The target is a RiboL-PSP-HEPN domain-containing protein from Acinetobacter. The binding site spans several helices, a short strand with the loop that follows it, and the C-terminal tail, and it mixes hydrophobic surface with charged side chains.

Target sequence: MRIQEIKQYRSNRVERGAEPIKNFCNIGIECSTASNQLLENNYQSEFSHLIERSIVISFISAVEVYYKDIVDTIFKLCNPEFIKEPLKHIHQNKYDINDLIDLHVNMIHPCELVTNGLSFQNTESIERVFSKFLKKGFWSSLNGMKFRFKDMPKKIATYEDKYLQSLKYLFNLRHELIHDAAKRKFIDSDLIKHIDNASLCVIFSNIILLKMINENLDPELKIKD

The starting design is a 63-residue minibinder in which two helices lead into a short strand, a long loop and a third helix.

Starting sequence: SYKAKIKAKYEKYKDSDDPEKKLYAPVAGSEDDIVIISDVDVDDDDEKISESAVRSQVNALLQ

Computed backbone of the complex, before any changes:
């Protein structure tokens, strides 16, 4: 049982300090801004490849943290009856009485074991978890989606499949970069477009996820005064 | 409705100094800024928002 990892996640979650989408969007802006500045300034140094790699790796790390923090948020806010059925499919581990005593002694909620066990290495692993909560295909639920901001009532945002395709591309690129330190990816306008498109994919999915959370709020307050 | 009562409870948490309440309360109250639209509700006068404007507006709302 990975009690220290669970306690480290708690600390990291508090340190991030905001709701998951705000934390993600701040990093997405930094990645996009840094990439544009590198491109516009024609930055060239012996270390430029390390910076370019780290932008991609950091961006996808932020995506993974976002979806993990959303699962944490579901467990904090949502009705236990809503959570129970998806849990059967996303966490299959068995625990004996000594494990339960360890949870009690360390004041760990069982849902924290589930959150700690999540690995969002690609869009498919994200799909497997969130399709269980939605009871339908997760990425396909974005198809045809339109929304407007209330303060911009004549402007309509429309989901496009290219947003998911850019997110998939960046997951694959990150995988290549972490498994081959000699592999290089130059920042260009296409990569910046992928970063911006993938950010939109997360934004559209956040809207669906927040709707789901707010439709399934726990009638009893889990966060005490 | 019961949903409104729950959201009123979480709305009080937005003013709390408790970090845990601040982490989760905004999610429970967040739907008021955005309206999901069906195709039948699209008017001829509606314009497509640019992708950069979507990102900018989301960031502005999160401030």
């Amino acid at each position: 049982m990975r009690i220290q990892e669970i306690k480290q996640y708690r600390s990291n979650r508090v340190e991030r300090g905001a709701e998951p989408i705000k934390n993600f969007c701040n990093i997405g802006i930094e990645c996009s801004t840094a990439s544009n500045q590198l491109l516009e300034n024609n930055y060239q140094s012996e270390f430029s490849h390390l910076i370019e790699r780290s932008i991609v790796i950091s961006f996808i790390s932020a995506v993974e943290v976002y979806y993990k923090d959303i699962v944490d948020t579901i467990f904090k806010l949502c009705n236990p009856e809503f959570i129970k059925e998806p849990l059967k499919h996303i966490h299959q581990n068995k625990y004996d009485i000594n494990d339960l005593i360890d949870l009690h002694v360390n004041m760990i909620h069982p849902c924290e074991l589930v959150t700690n066990g999540l690995s969002f290495q690609n869009t498919e692993s994200i799909e497997r978890v969130f399709s269980k909560f939605l009871k339908k295909g997760f990425w396909s639920s974005l198809n045809g989606m339109k929304f407007r901001f209330k303060d911009m009532p004549k402007k309509i945002a429309t989901y496009e499949d290219k947003y998911l395709q850019s997110l998939k591309y960046l997951f694959n690129l990150r995988h290549e970069l972490i498994h081959d330190a000699a592999k290089r990816k130059f920042i260009d306008s296409d990569l910046i477009k992928h970063i911006d498109n993938a950010s939109l994919c997360v934004i559209f999915s956040n809207i669906i996820l927040l709707k789901m959370i707010n439709e399934n709020l726990d009638p009893e307050l889990k966060i005490k005064d | 409705s019961y949903k409104a009562k729950i959201k009123a409870k979480y709305e009080k948490y937005k003013d709390s100094d408790d970090p845990e309440k601040k982490l989760y309360a905004p999610v429970a109250g967040s739907e008021d800024d955005i309206v999901i639209i069906s195709d039948v509700d699209v008017d001829d006068d509606d314009e497509k928002i640019s992708e950069s404007a979507v990102r900018s507006q989301v960031n502005a709302l999160l401030q």

All the structures and changes in binding described here come from computation, not from experiment. Each candidate adds mutations to the parent sequence, meaning the best design so far, and replaces it only by ranking higher. Mutations always refer to the binder.

What does K9L+P26F+E31L do to the starting design? Computed binding goes up. In the first helix, L9 rests against target P219, where the lysine lay against L221. In the second, P26 and E31 only grazed the target, whereas F26 meets target E19, I21 and L210, and L31 lies along target K211. Added nonpolar contact is a plausible reason, though no single mutation can be credited. All three are carried forward in the new parent sequence.

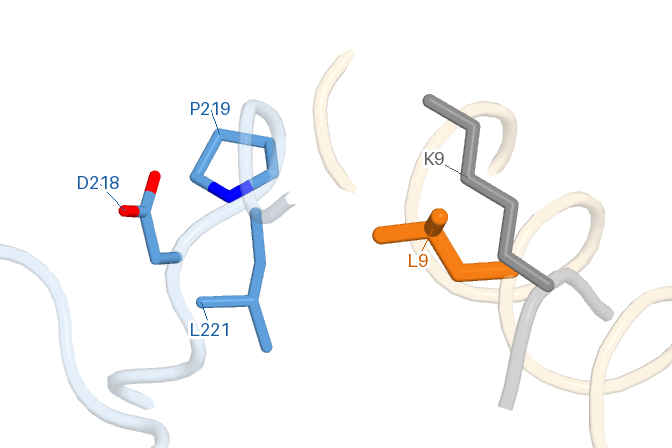
K9L is shown with target D218, P219 and L221, with the old side chain in gray, the new one in orange and the target's residues in blue. In every panel, a dashed line is a polar contact in that particular model; only those that persist from model to model count as bonds in the text.

How does I6A+D32T+V35E compare with that parent? It ranks lower. Alanine in the first helix gives up the contact I6 had with target L217 and P219, and binder Y2 loses its hydrogen bonds to the nearby target backbone. T32 and E35 preserve their backbone bonds, and E35 trades contact with target K150 for a salt bridge to R148. The looser hold on the tail may outweigh that new charge pair.

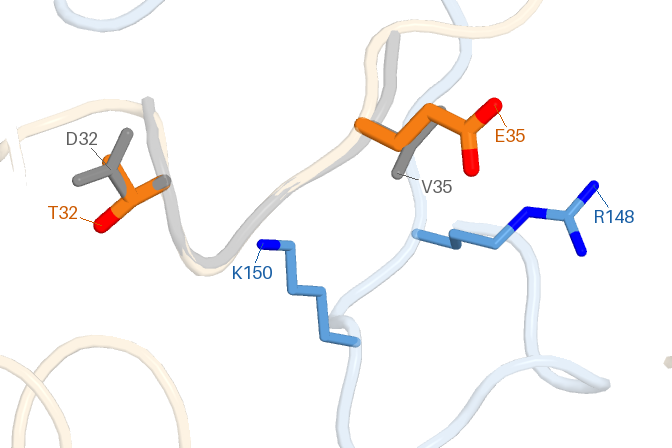
V35E and D32T are shown with target R148 and K150.

What follows from I34V+E51A? This candidate is expected to be a weaker binder. On the strand, V34 still touches target F147 and F149 but falls short of I207. In the third helix, A51 sits against target D196 and L200, without the glutamate's salt bridges to K162 and K193 or its hydrogen bond to Y163. Either shortened side chain could be responsible.

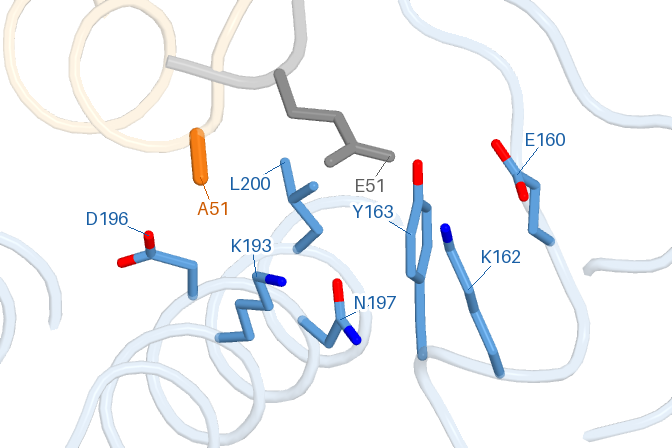
E51A appears among target E160, K162, Y163, K193, D196 and L200.

Where does A28I+D46V+Q63Y rank? It comes out lower than the parent sequence. I28 loses the backbone hydrogen bond that alanine made to target N214. In the long loop, V46 touches target K154 and I156 but cannot replace the aspartate's salt bridge with R148. At the binder's end, Y63 gains contact with target K22 and a hydrogen bond to N26, apparently too little to compensate.

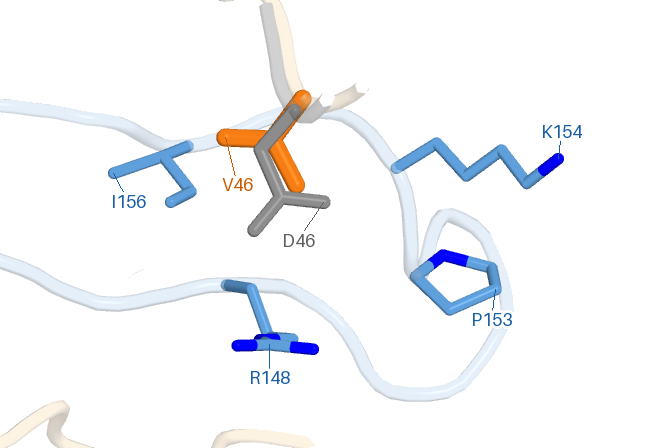
D46V is drawn beside target R148, P153, K154 and I156.

What happens with D46S+E51M? Computed binding goes down. S46 loses the salt bridge to target R148 and only brushes the target's loop. M51 lies against target D196, S199 and L200, but the links to K162, K193 and Y163 are gone. Both mutations remove an acid that faced a basic target residue, which suggests that at least one of those pairings matters.

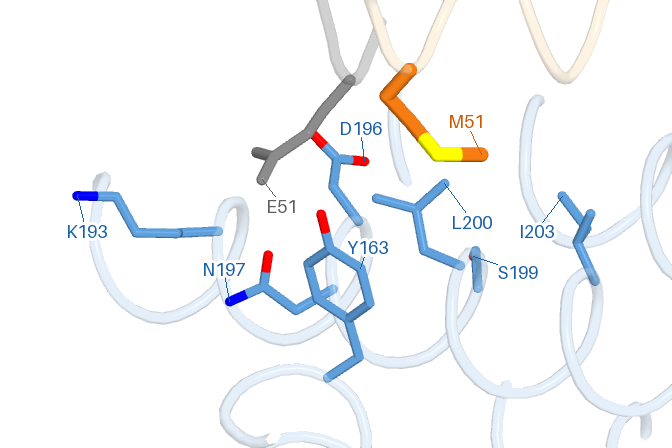
E51M is shown with target Y163, K193, D196, S199 and L200.

How does L23Q+V54Y+L62I fare? It ranks far lower. In the second helix, polar Q23 keeps target A18 but lets go of T73 and L77. In the third, Y54 meets target A157 in place of L200, while I62 adds I203 and loses a backbone hydrogen bond to K22. Lost hydrophobic contact at 23 and an awkwardly large ring at 54 are both plausible causes.

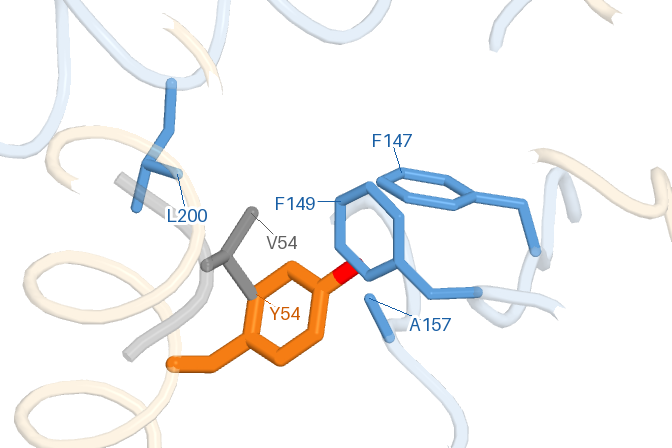
V54Y appears with target F147, F149, A157 and L200.

What is the effect of A28W+E51W? The candidate is expected to be a much weaker binder. In the parent sequence, A28 is close enough to target N214 for a backbone hydrogen bond, and E51 pairs with target K162 and K193. Tryptophan might crowd the first site and cannot supply the charge for the second. However, the binder could not be placed reliably, so there are no new contacts to check this against.

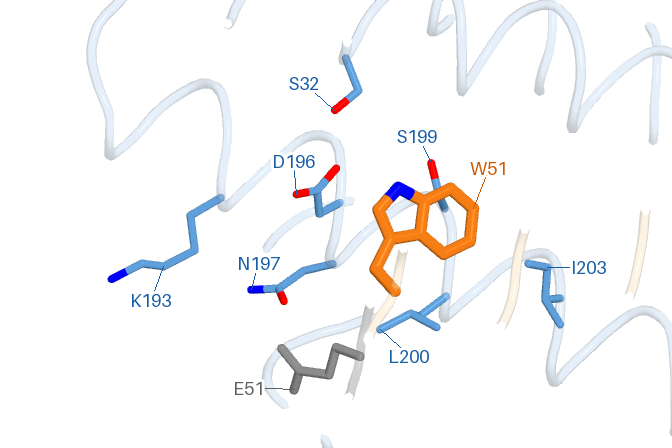
E51W is drawn with target K193, D196, N197, S199, L200 and I203.

What does D33N+L62Y bring? Computed binding goes up. Just before the strand, N33 keeps the aspartate's backbone pairing with target K150. Y62 touches only target I21, where leucine also reached K22 and C25, but elsewhere on the third helix binder R55 gains target I203 and binder N59 gains target C25. The helix may settle more favorably, although the contacts give no clear explanation. Both mutations join the parent sequence.

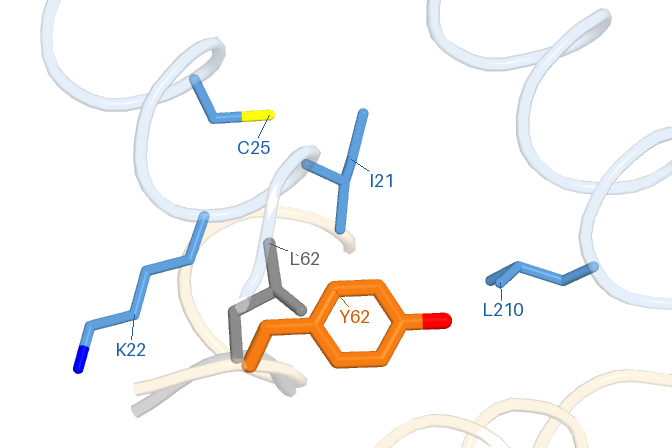
L62Y is shown with target I21, K22, C25 and L210.

How does V27I+I37D+V54W compare with the updated parent? It ranks far lower. I27 exchanges target L77 for T73 and L217. Just past the strand, D37 stays bonded to the backbone of target K146 but loses the isoleucine's contact with R148 and I156. W54 leaves target L200 for K155 and A157. Tyrosine shifted similarly, hinting that a large aromatic does not fit where binder V54 sits.

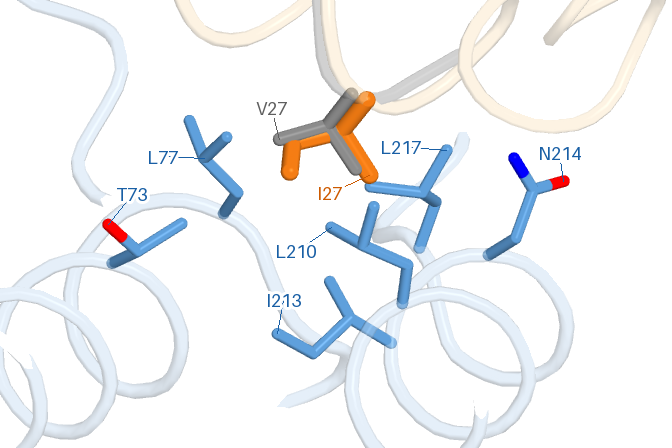
V27I appears among target T73, L77, L210, I213, N214 and L217.

And what of V27I+E51D+V54L? This one is expected to be a weaker binder. I27 now touches target L210, losing L77, I213 and the backbone bond to N214. The shorter D51 keeps target K162 and Y163 but misses K193. L54 retains target L200 and adds F149, A157 and F204, yet that broader hydrophobic contact does not seem to offset the losses.

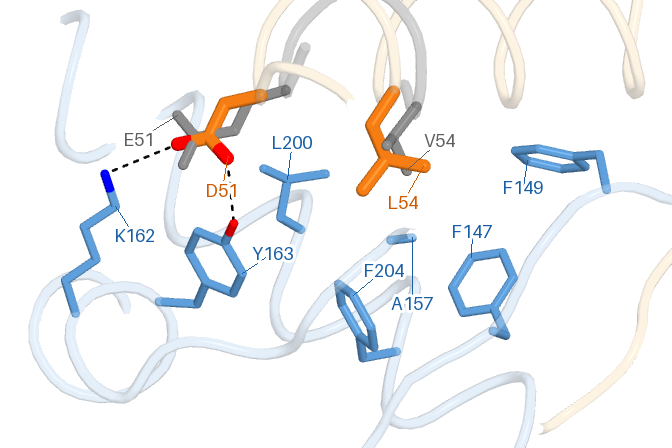
E51D and V54L are drawn with target F149, A157, K162, Y163, L200 and F204.

Which way does F26Y+I37S+V58A move the design? Computed binding goes down sharply. Y26 keeps target E19 and adds L210. S37, however, retains only its backbone pairing with target K146, and A58 in the third helix loses the valine's snug fit against target F149 and I203. The smaller side chains probably leave nonpolar surface uncovered on and around the target's strand.

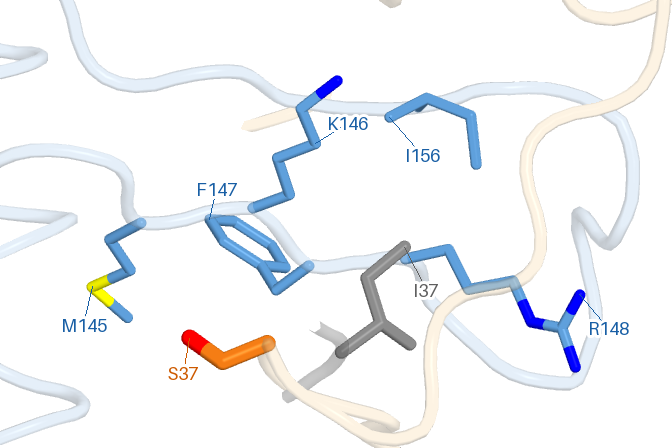
I37S is shown with target M145, K146, F147, R148 and I156.

What comes of I6A+L23V+L61Q? It ranks far lower. A6 again gives up close contact with target L217 and P219, and the hydrogen bonds from binder Y2 again disappear. V23, like glutamine before it, holds target A18 but not T73 or L77. Binder L61 scarcely reached the target, so the interface points more toward positions 6 and 23, though Q61 could affect the binder's own fold.

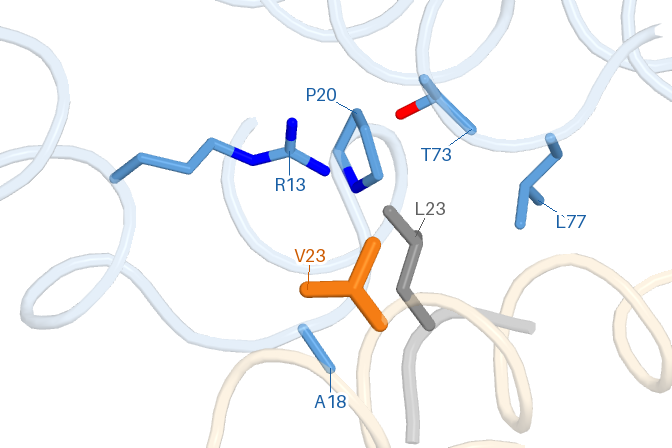
L23V appears with target R13, A18, P20, T73 and L77.

How does the design respond to Y2F+A28H+I34Q? It is expected to be a much weaker binder. F2 lies against target L217, D218 and P219 but has no hydroxyl to bond with the backbone of N214, E215 and L217. H28 makes little contact. Q34 abandons the hydrophobic patch of target F147, F149 and I207, and the backbone pairing slips, with binder residues 34 and 36 taking over from 33 and 35. Binder I34 may therefore help hold the strand in register.

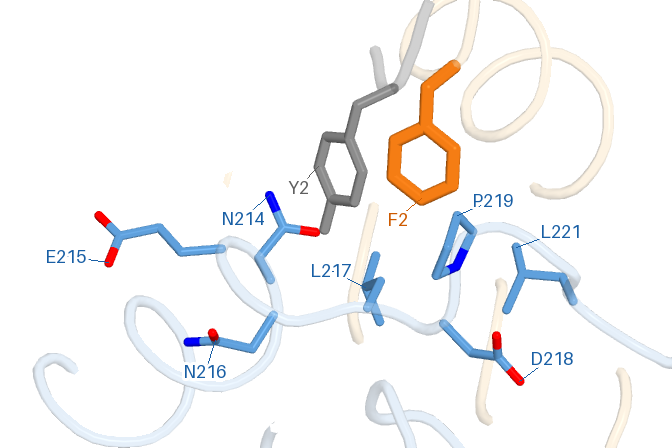
Y2F is drawn beside target N214, E215, L217, D218 and P219.

Where does D32L+E51N leave computed binding? It goes down steeply. L32, in the loop before the strand, loses the backbone hydrogen bond to target K150. N51 keeps only target L200, without the salt bridges or the bond to Y163, and distant binder Y2 also loses its hydrogen bonds. A neutral amide seems a poor substitute for the acid at 51, though its share of the drop is unknown.

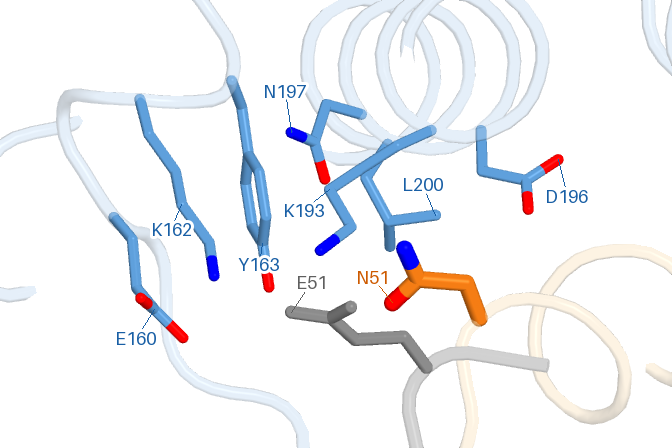
E51N is shown with target E160, K162, Y163, K193 and L200.

What does I6M+Y24M+L31A change? The candidate ranks far lower. M6 keeps target L217 but loses P219, M24 keeps target L77 and L221 but loses L217, and A31 no longer reaches target L210 and K211. Binder K5 also parts from target P219 and E220. Together these changes probably loosen the first two helices from the target's last helix and tail.

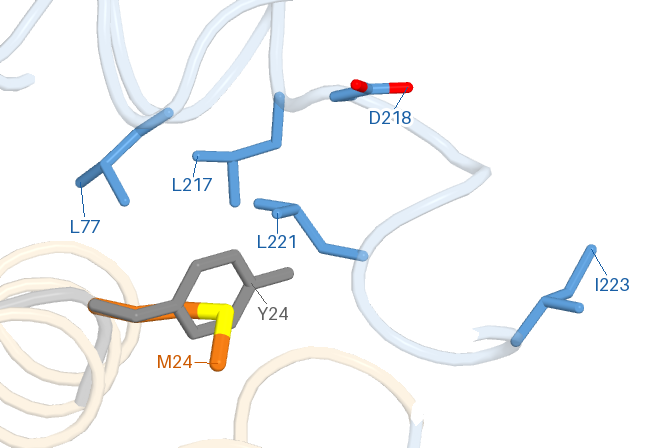
Y24M appears among target L77, L217, D218, L221 and I223.

How does Y2R+N33D turn out? Computed binding stays about the same. R2 makes the tyrosine's hydrogen bonds to the backbone of target N214, E215 and L217 and still touches P219, suggesting that a donor matters more here than a ring. D33 restores the starting residue and keeps its pairing with target K150. This hints that L62Y drove the earlier gain, but the present mutations could also offset each other. The parent sequence is kept.

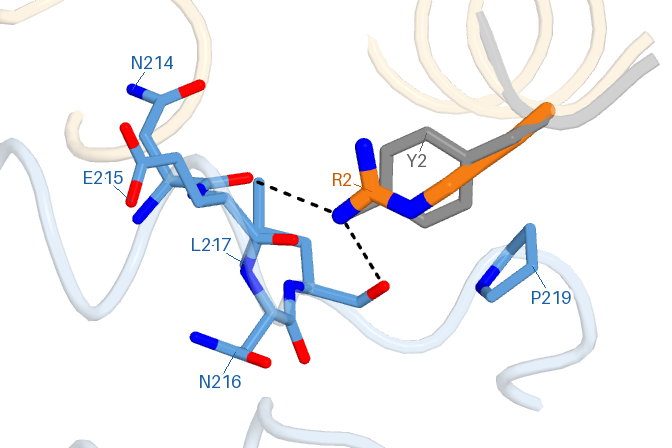
Y2R is drawn with target N214, E215, N216, L217 and P219.

What results from I6F+D46Q+Q57I? A much weaker binder is expected. F6 touches target L217 alone, and binder Y2 and K5 lose target P219 as well. Q46 swaps the salt bridge with target R148 for a hydrogen bond to the backbone of P153. I57 merely skims target F149, where glutamine lay against both F149 and M152. Greater bulk or hydrophobicity seems to help little when the shape does not match.

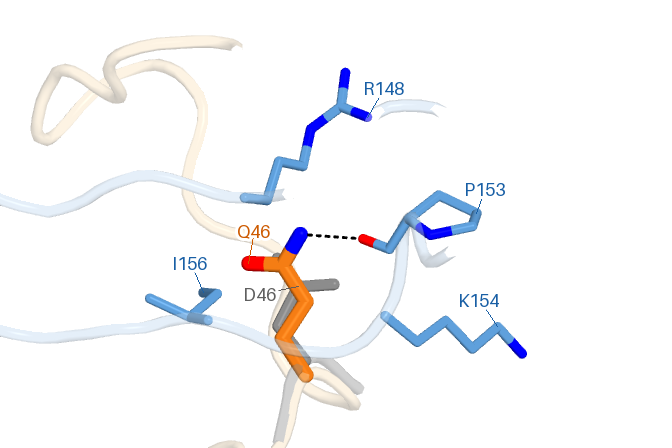
D46Q is shown beside target R148, P153, K154 and I156.

How does E20D+Y24E+N33S compare with the parent sequence? It ranks far lower. D20 forms a salt bridge with target K76 but loses I223, while S33 preserves the backbone pairing with target K150. E24 keeps target L77 and loses L217 and L221. Putting a charge among these leucines in place of an aromatic ring is a likely cost, though it is not tested alone.

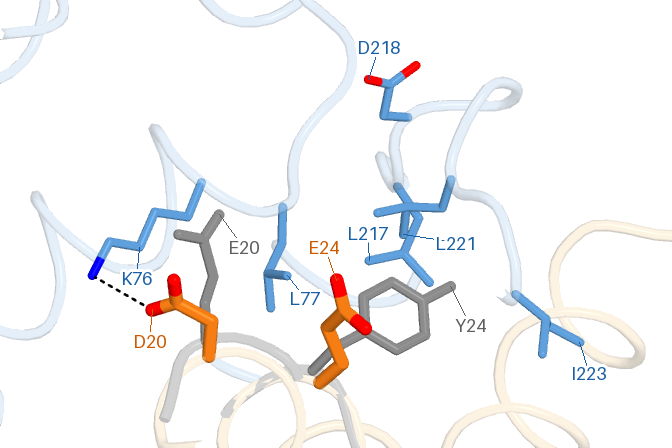
Y24E and E20D appear with target K76, L77, L217, L221 and I223.

The best design overall carries K9L+P26F+E31L+D33N+L62Y. It ranks far higher than the starting design, and its interface is predicted with confidence.

Final sequence: SYKAKIKALYEKYKDSDDPEKKLYAFVAGSLDNIVIISDVDVDDDDEKISESAVRSQVNALYQ

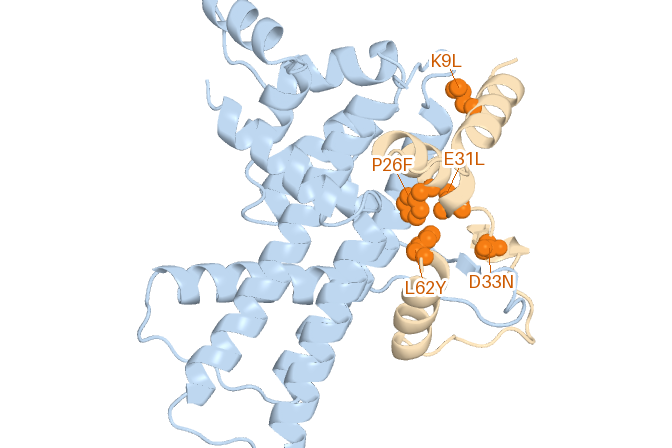
The whole final complex is shown with the target in pale blue, the binder in pale orange and the side chains that differ from the start as orange spheres.

The predictions favor a binder that holds several parts of this target at once, although the preferences at single positions are inferences from grouped mutations. Around the target's last helix and tail, they favor a long hydrogen-bond donor at binder position 2, either tyrosine or arginine, supported by I6 and Y24 against target L217. Binder L23 and V27 cover target L77, and the nonpolar set of L9, F26 and L31 is preferred to the original residues.

Along the target's strand, the predictions favor backbone pairing through binder positions 33, 35 and 37, with isoleucines at 34 and 37 covering the neighboring surface. Position 33 appears to accept asparagine or aspartate. Acids suit the places where they meet basic partners: binder D46 at target R148, and binder E51, long enough to reach both target K162 and K193. On the third helix, compact V54 and V58 fit against target L200, F149 and I203, and binder Y62 rests on target I21.

The changes to avoid, by these predictions, are shrinking the hydrophobic anchors or making them polar, removing the charge at 46 or 51, and placing bulky side chains at 28 or aromatic rings at 54.